The target is the DUF1642 domain-containing protein of Tetragenococcus halophilus.

Target sequence: MMDKQELLGKIEAEKRGREDSPGVKDGMDFCKFLIKRHLDEPEKPEIPKFVADWIRGFRILDVTDLDIIGLYFSKEIEKKCEQWITDNFNDFIKALVNGYTEKAPVWIVKAPYDRYFGGFLEKGQHAEINFSHINRDNAQKFEDKEKAEAAATLIDGTVEEWSE

Starting minibinder: MKDKNKNYTKEQREVLAAIRYLKGILYDFILYHVNEGPLTKEEIEDFKKIYLVYFKLRKILKKM

This is the structural model for those sequences.
Amino acid sequence: MMDKQELLGKIEAEKRGREDSPGVKDGMDFCKFLIKRHLDEPEKPEIPKFVADWIRGFRILDVTDLDIIGLYFSKEIEKKCEQWITDNFNDFIKALVNGYTEKAPVWIVKAPYDRYFGGFLEKGQHAEINFSHINRDNAQKFEDKEKAEAAATLIDGTVEEWSE
Amino acid sequence: MKDKNKNYTKEQREVLAAIRYLKGILYDFILYHVNEGPLTKEEIEDFKKIYLVYFKLRKILKKM
């Protein structure tokens, strides 16, 4: 069986023999990319929908993945997307190279005075609202936005997207 | 000029060669991450610096 390095070496040699055909060289670089994906078992990260949407938007416009990375470097990107990519740059690169799955948003409910809805506590025959106070990470997570909005109405709060 | 059939001057061909060289390095950064493990903060900054030079050379070539 031809190993990955031998196959990649053969593609690079063929690419160098086509110096007067730049489109062929670009095609061979793409072939090397595909070979690495198929011979390895590449990790496909789960990325937020808003990052996936951003990538997809530029791919539809035929912007290369290298230039998509360039838009991030030049700060020509929404702050929310920029922050996620800064914090998860390696997953961003893996997503471009290997593909990705989209993480469905989950929701939390912010209450007044920097509190968060933490669910209900049972106390005898009735329930009381549990606030997770300042600790946003302990807020109850909702996969259904309508349920989060119902909870927000109950406590005069607001629905926020939680993604991390 | 945006196509490959333009008859470039010697100076334009040298700029184009530099562009192609940097493009190869940038793709090597991408492929190393996939195969070799996560880029460090220093490697990401080097990647950014190389990309910015690559982008600048493309702009210079278009103005030549």

All structures and outcomes here come from a structural model and are plausible predictions, not measurements.

Problem: The first round changes binder Tyr27 to Gln, Val34 to Ile and Tyr54 to Leu. Both tyrosines rest against target Leu66, and the valine against target Val97. Is the variant predicted to bind more tightly or more loosely than the start?

Solution: Far more loosely, so we keep the start. The model cannot place the variant reliably. Removing two rings from around Leu66 may be responsible, but the mutations cannot be judged separately.

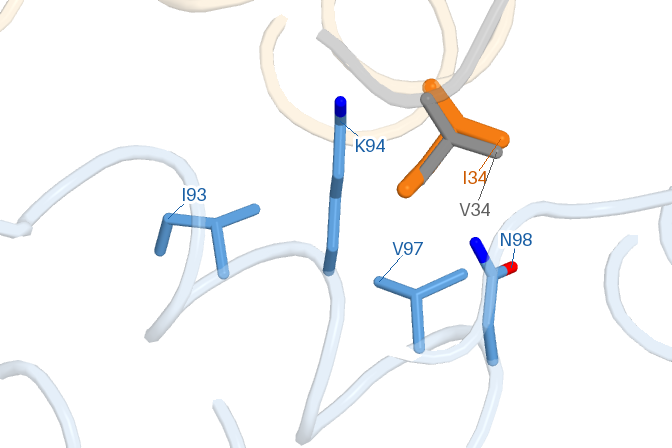
Val34 to Ile on the earlier pose, with the old side chain gray, the new one orange, and target Ile93, Lys94, Val97 and Asn98 blue. Throughout, dashed lines are the polar contacts of just the one model drawn; the text follows the consensus of the predictions, so the two can differ.

Problem: Binder Lys23, in the first helix, only grazes target Leu66. Does Lys23 to Glu make the association less stable?

Solution: Yes, predicted stability falls, and the mutation is dropped. No dependable pose emerges. Target Asp26 lies nearby, so repulsion between two acids is a possible cause.

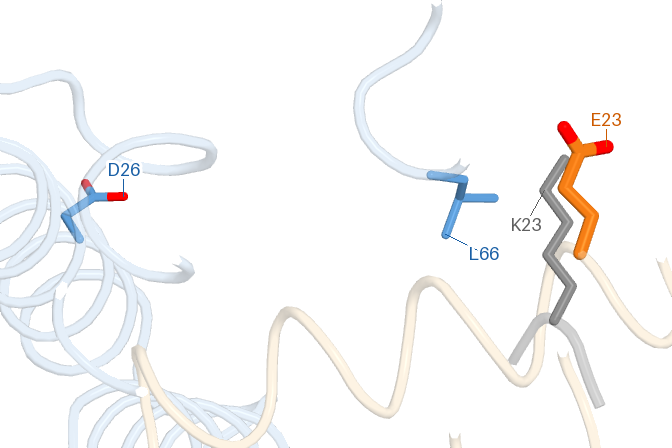
Lys23 to Glu, with target Asp26 and Leu66.

Problem: Take Lys4 to Arg, Leu26 to Ala and Ile44 to Lys. Binder Lys4 sits in a loop with no steady partner, Leu26 touches target Leu66, and Ile44 touches target Phe89. Is predicted binding increased, decreased or unchanged?

Solution: Greatly decreased, and the start stays. The pose becomes uncertain. Shrinking one hydrophobic contact and putting a charge into another could both contribute.

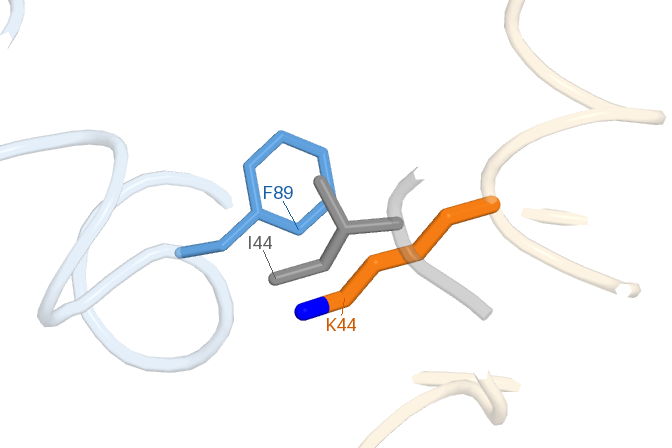
Ile44 to Lys, with target Phe89.

Problem: This round combines His33 to Gln, Lys48 to Met and Tyr51 to Glu. Binder His33 hydrogen-bonds to target Asn90 and lies against it, Ile93 and Lys94. In the second helix, Lys48 touches target Phe73, while Tyr51 covers target Leu66, Gly70 and Phe73 and hydrogen-bonds to Asp67. Is the variant tighter or looser?

Solution: Much looser in the prediction, so it is discarded. No clear binding arrangement is found. Glutamate would replace a well-packed ring with a negative charge beside Asp67, which makes it a suspect, though unproven.

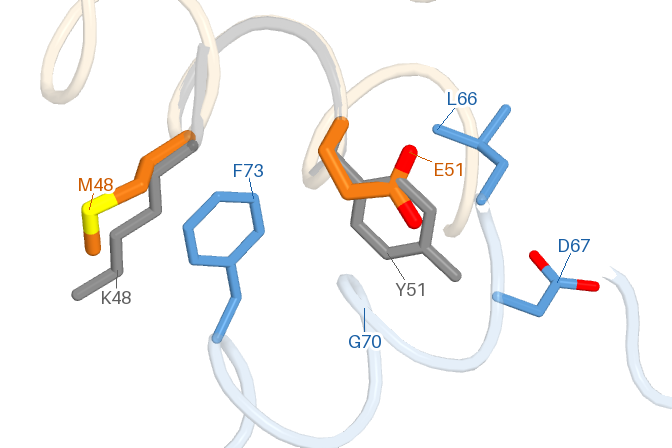
Tyr51 to Glu and Lys48 to Met on the earlier pose, with target Leu66, Asp67, Gly70 and Phe73.

Problem: Binder Leu31, in the first helix, leans on target Phe33. Does Leu31 to Ile destabilize the association?

Solution: No, computed stability is about the same, and leucine stays. Isoleucine still reaches Phe33, but the pose shifts: binder His33 loses its hold on target Asn90, while binder Val34 gains target Ile93 and Lys94. These changes may offset each other.

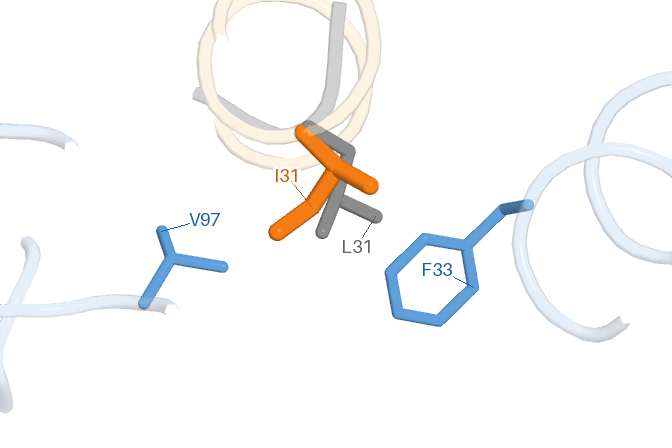
Leu31 to Ile, with target Phe33 and Val97.

Problem: Binder Pro38, in the loop between the helices, touches target Asn90. Does Pro38 to Asp increase binding, decrease it or leave it unchanged?

Solution: Predicted binding increases, making this the best design so far. Aspartate touches the same Asn90, so the contacts do not explain the gain. Attraction to nearby target Lys94 might help in this particular design.

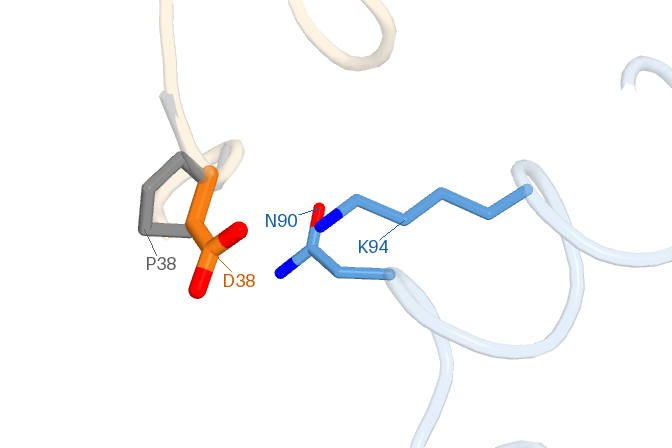
Pro38 to Asp, with target Asn90 and Lys94.

Problem: Next in the loop, binder Leu39 meets target Phe89, and its backbone hydrogen-bonds to target Asn90. With Asp38 in place, does Leu39 to Ser give a tighter or a looser binder?

Solution: Tighter, the model predicts, and Ser39 is carried forward. Serine gives up Phe89 but keeps the backbone bond and adds a side-chain bond to Asn90. The backbones of binder His33 and Glu36 also bond to Asn90, and His33 reaches Phe89, while binder Asp38 leaves Asn90 and binder Phe47 leaves target Leu66. Here the added hydrogen bonding probably outweighs the lost packing.

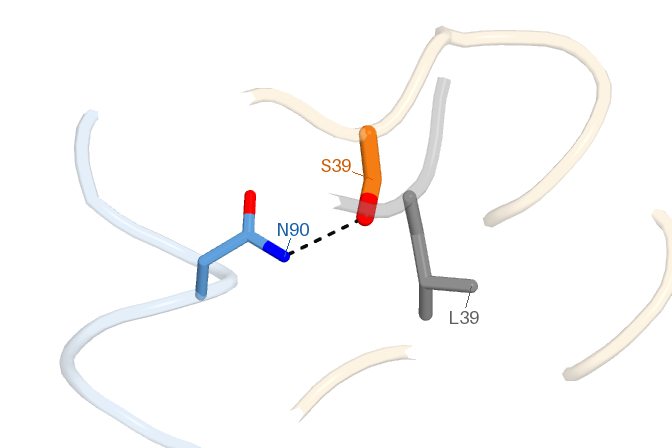
Leu39 to Ser, with target Asn90.

Problem: Binder Leu31 now lies against target Lys36. Does Leu31 to Asp make the complex less stable?

Solution: No, modelled stability hardly changes, and we keep leucine. Aspartate only brushes target Arg37, suggesting that this position contributes little.

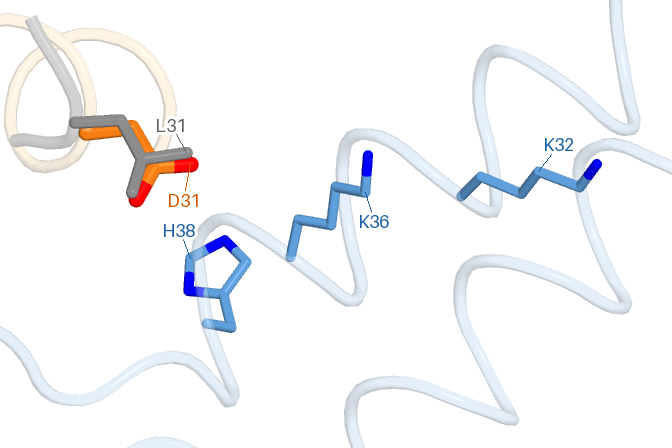
Leu31 to Asp, with target Lys32, Lys36 and His38.

Problem: Consider Arg20 to His, Ile30 to Val and Arg58 to Leu. Binder Arg20 and Arg58 form salt bridges with target Asp26 and Asp67 respectively, and Ile30 contacts target Ile69. Is binding increased, decreased or unchanged?

Solution: Predicted binding is sharply decreased, and none of these is kept. The variant has no trustworthy pose. Losing both arginines probably costs charge pairing, although the shorter valine could matter too.

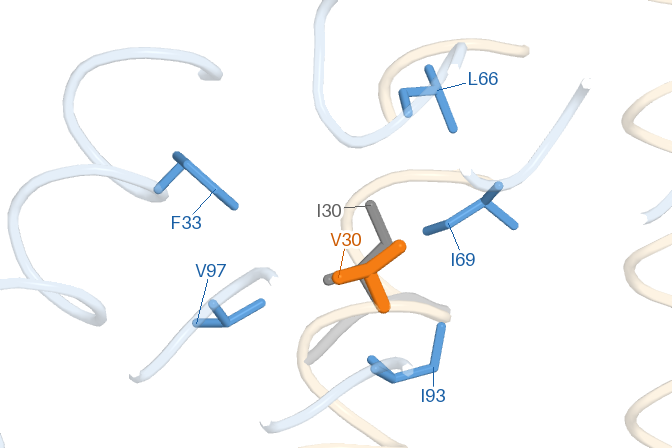
Ile30 to Val on the earlier pose, with target Phe33, Leu66, Ile69, Ile93 and Val97.

Problem: Binder Phe55, in the second helix, has no lasting contact with the target. Relative to the best design so far, is the Phe55 to Lys variant tighter or looser?

Solution: It is predicted to be far looser, so phenylalanine stays. Yet lysine hydrogen-bonds to target Ser74 and forms a salt bridge with target Glu76. Elsewhere, binder Tyr27 gains target Leu66, and backbone bonding to target Asn90 passes from binder His33 and Glu36 to Gly37. These contacts do not explain so large a loss; perhaps the ring supports the binder's own fold.

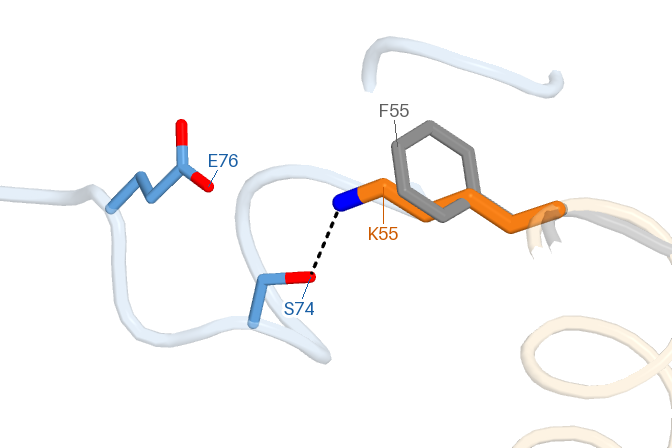
Phe55 to Lys, with target Ser74 and Glu76.

Problem: Now come Arg20 to Lys, Leu31 to His and Ile44 to Ala. The original residues contact target Asp26, Lys36 and Phe89 respectively. Does the association become less stable?

Solution: Yes, much less stable by prediction, and the variant is set aside. Lys20 and His31 find no steady partners, while Ala44 still touches Phe89. The pose shifts, rearranging the bonds to target Asn90. Since position 31 tolerates other changes, the lost salt bridge to Asp26 and the smaller side chain at 44 are the likelier causes.

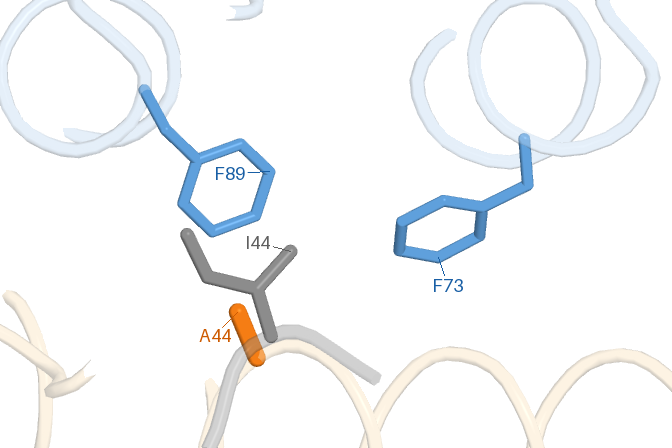
Ile44 to Ala, with target Phe73 and Phe89.

Problem: This round makes His33 to Thr, Phe47 to Trp and Lys48 to Tyr. Binder His33 touches target Phe89 and Ile93, with a backbone bond to Asn90. Binder Phe47 nestles among target Ile69, Phe73 and Phe89, and binder Lys48 also meets Phe73. How would you classify the effect on binding?

Solution: As a large predicted decrease, so nothing is carried forward. The model settles on no convincing pose. Two bulkier side chains may crowd Phe73, though no mutation is tested alone.

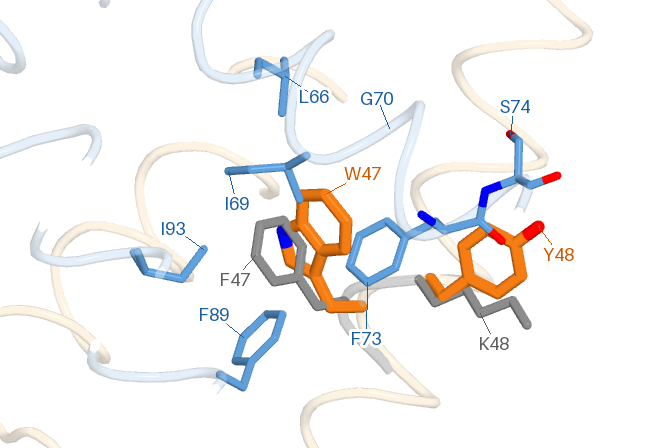
Phe47 to Trp and Lys48 to Tyr on the earlier pose, with target residues including Ile69, Phe73 and Phe89.

Problem: Take His33 to Ala, Ser39 to Leu and Thr40 to Ser. Binder His33 contacts target Phe89, Asn90 and Ile93, Ser39 bonds to Asn90 through backbone and side chain, and Thr40 has no regular partner. Is the variant tighter or looser?

Solution: Tighter in the model, and it becomes the best design so far. In a shifted pose, Ala33 touches only Ile93, Leu39 keeps the backbone bond, and Ser40 stays free. Binder Asp38 gains Asn90 and a salt bridge with target Lys94, and binder Tyr27 regains target Leu66, while binder Val34 loses Ile93 and binder Glu36 loses Asn90. A smaller residue at 33 may let the binder settle so that the Ser39 side-chain bond is dispensable, but the credit belongs to the whole set.

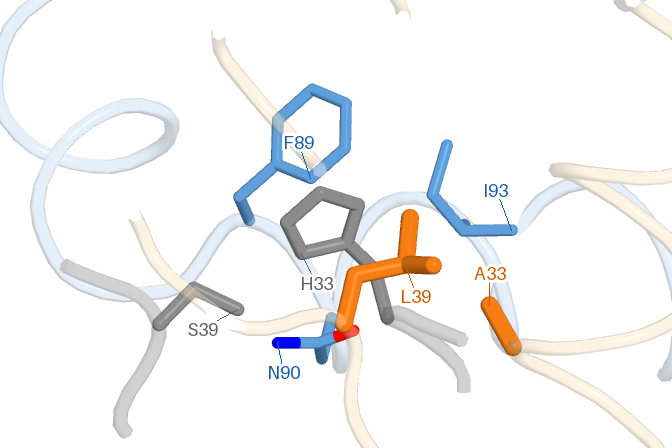
His33 to Ala and Ser39 to Leu, with target Phe89, Asn90 and Ile93.

Problem: Binder Asp38 now touches target Asn90 and pairs with target Lys94. Does Asp38 to Pro make the association less stable?

Solution: No, predicted stability is about equal, and aspartate stays. Proline keeps Asn90 and loses the salt bridge, while binder Leu39 gains target Phe89. That packing may compensate, so aspartate's earlier advantage seems to depend on its surroundings.

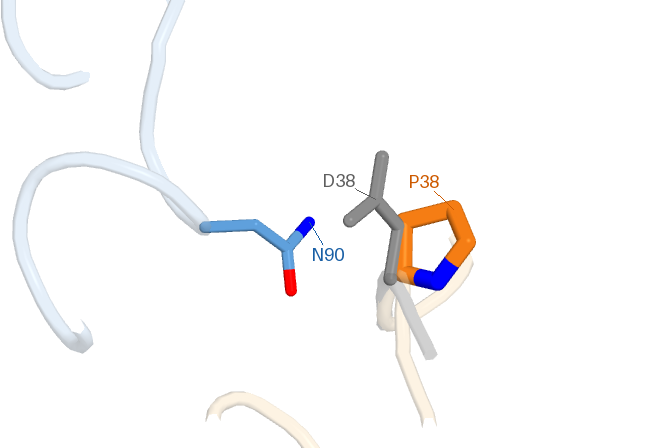
Asp38 to Pro, with target Asn90.

Problem: Binder Tyr32, in the first helix, makes no consistent target contact. Does Tyr32 to Glu increase binding, decrease it or leave it unchanged?

Solution: Computed binding is essentially unchanged, and tyrosine stays. Glutamate also finds no partner, which probably explains the tolerance. Binder Ile30 and Leu31 pick up target Ile93 and Phe33 respectively, without evident benefit.

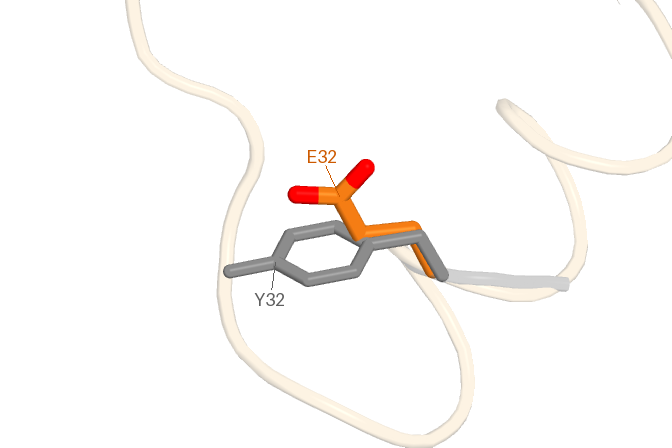
Tyr32 to Glu, with no target residue close enough to draw.

Problem: Binder Tyr27 rests on target Leu66. Does Tyr27 to Phe, which removes the hydroxyl, give a tighter or a looser binder?

Solution: Neither; expected affinity roughly matches the best design so far, which we keep. Phe27 has no steady contact, and binder Ile30 also leaves Leu66. Other binder residues probably cover that leucine well enough.

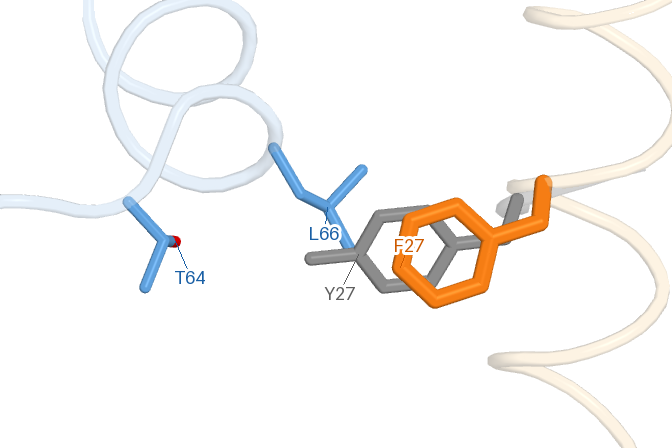
Tyr27 to Phe, with target Thr64 and Leu66.

The best design overall comes from the thirteenth round and is predicted to bind far better than the start. It carries His33 to Ala, Pro38 to Asp and Thr40 to Ser, with position 39 back at leucine.

Final sequence: MKDKNKNYTKEQREVLAAIRYLKGILYDFILYAVNEGDLSKEEIEDFKKIYLVYFKLRKILKKM

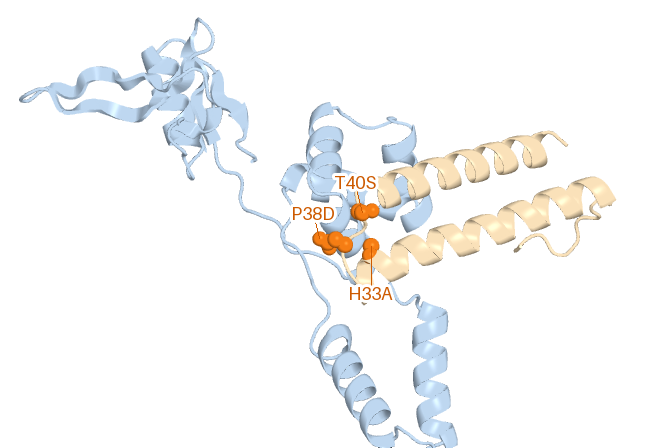
The final complex, with the target pale blue, the binder pale orange and side chains that differ from the start as orange spheres.

What, then, does this target want? The predictions favor hydrophobic cover for its helices. Binder Leu26, Tyr27, Ile30 and Tyr54 surround target Leu66, while binder Ile44, Phe47, Lys48 and Tyr51 cover the patch formed by target Ile69, Gly70, Phe73 and Phe89. A small Ala33 and Val34 on the binder meet target Ile93 and Val97.

They also favor polar partners: binder Tyr51 and Arg58 for target Asp67, and a loop backbone at 39 that bonds to target Asn90. Binder Asp38 can pair with target Lys94, although proline does about as well in the final design. Binder positions 31 and 32 tolerate the single changes tried, and 27 accepts phenylalanine.

The predictions disfavor glutamate at binder position 23 and lysine at 55, even though the original residues scarcely meet the target. On the weaker evidence of combined mutations, they also argue against shrinking, charging or crowding the hydrophobic contacts, and against replacing binder Arg20 or Arg58.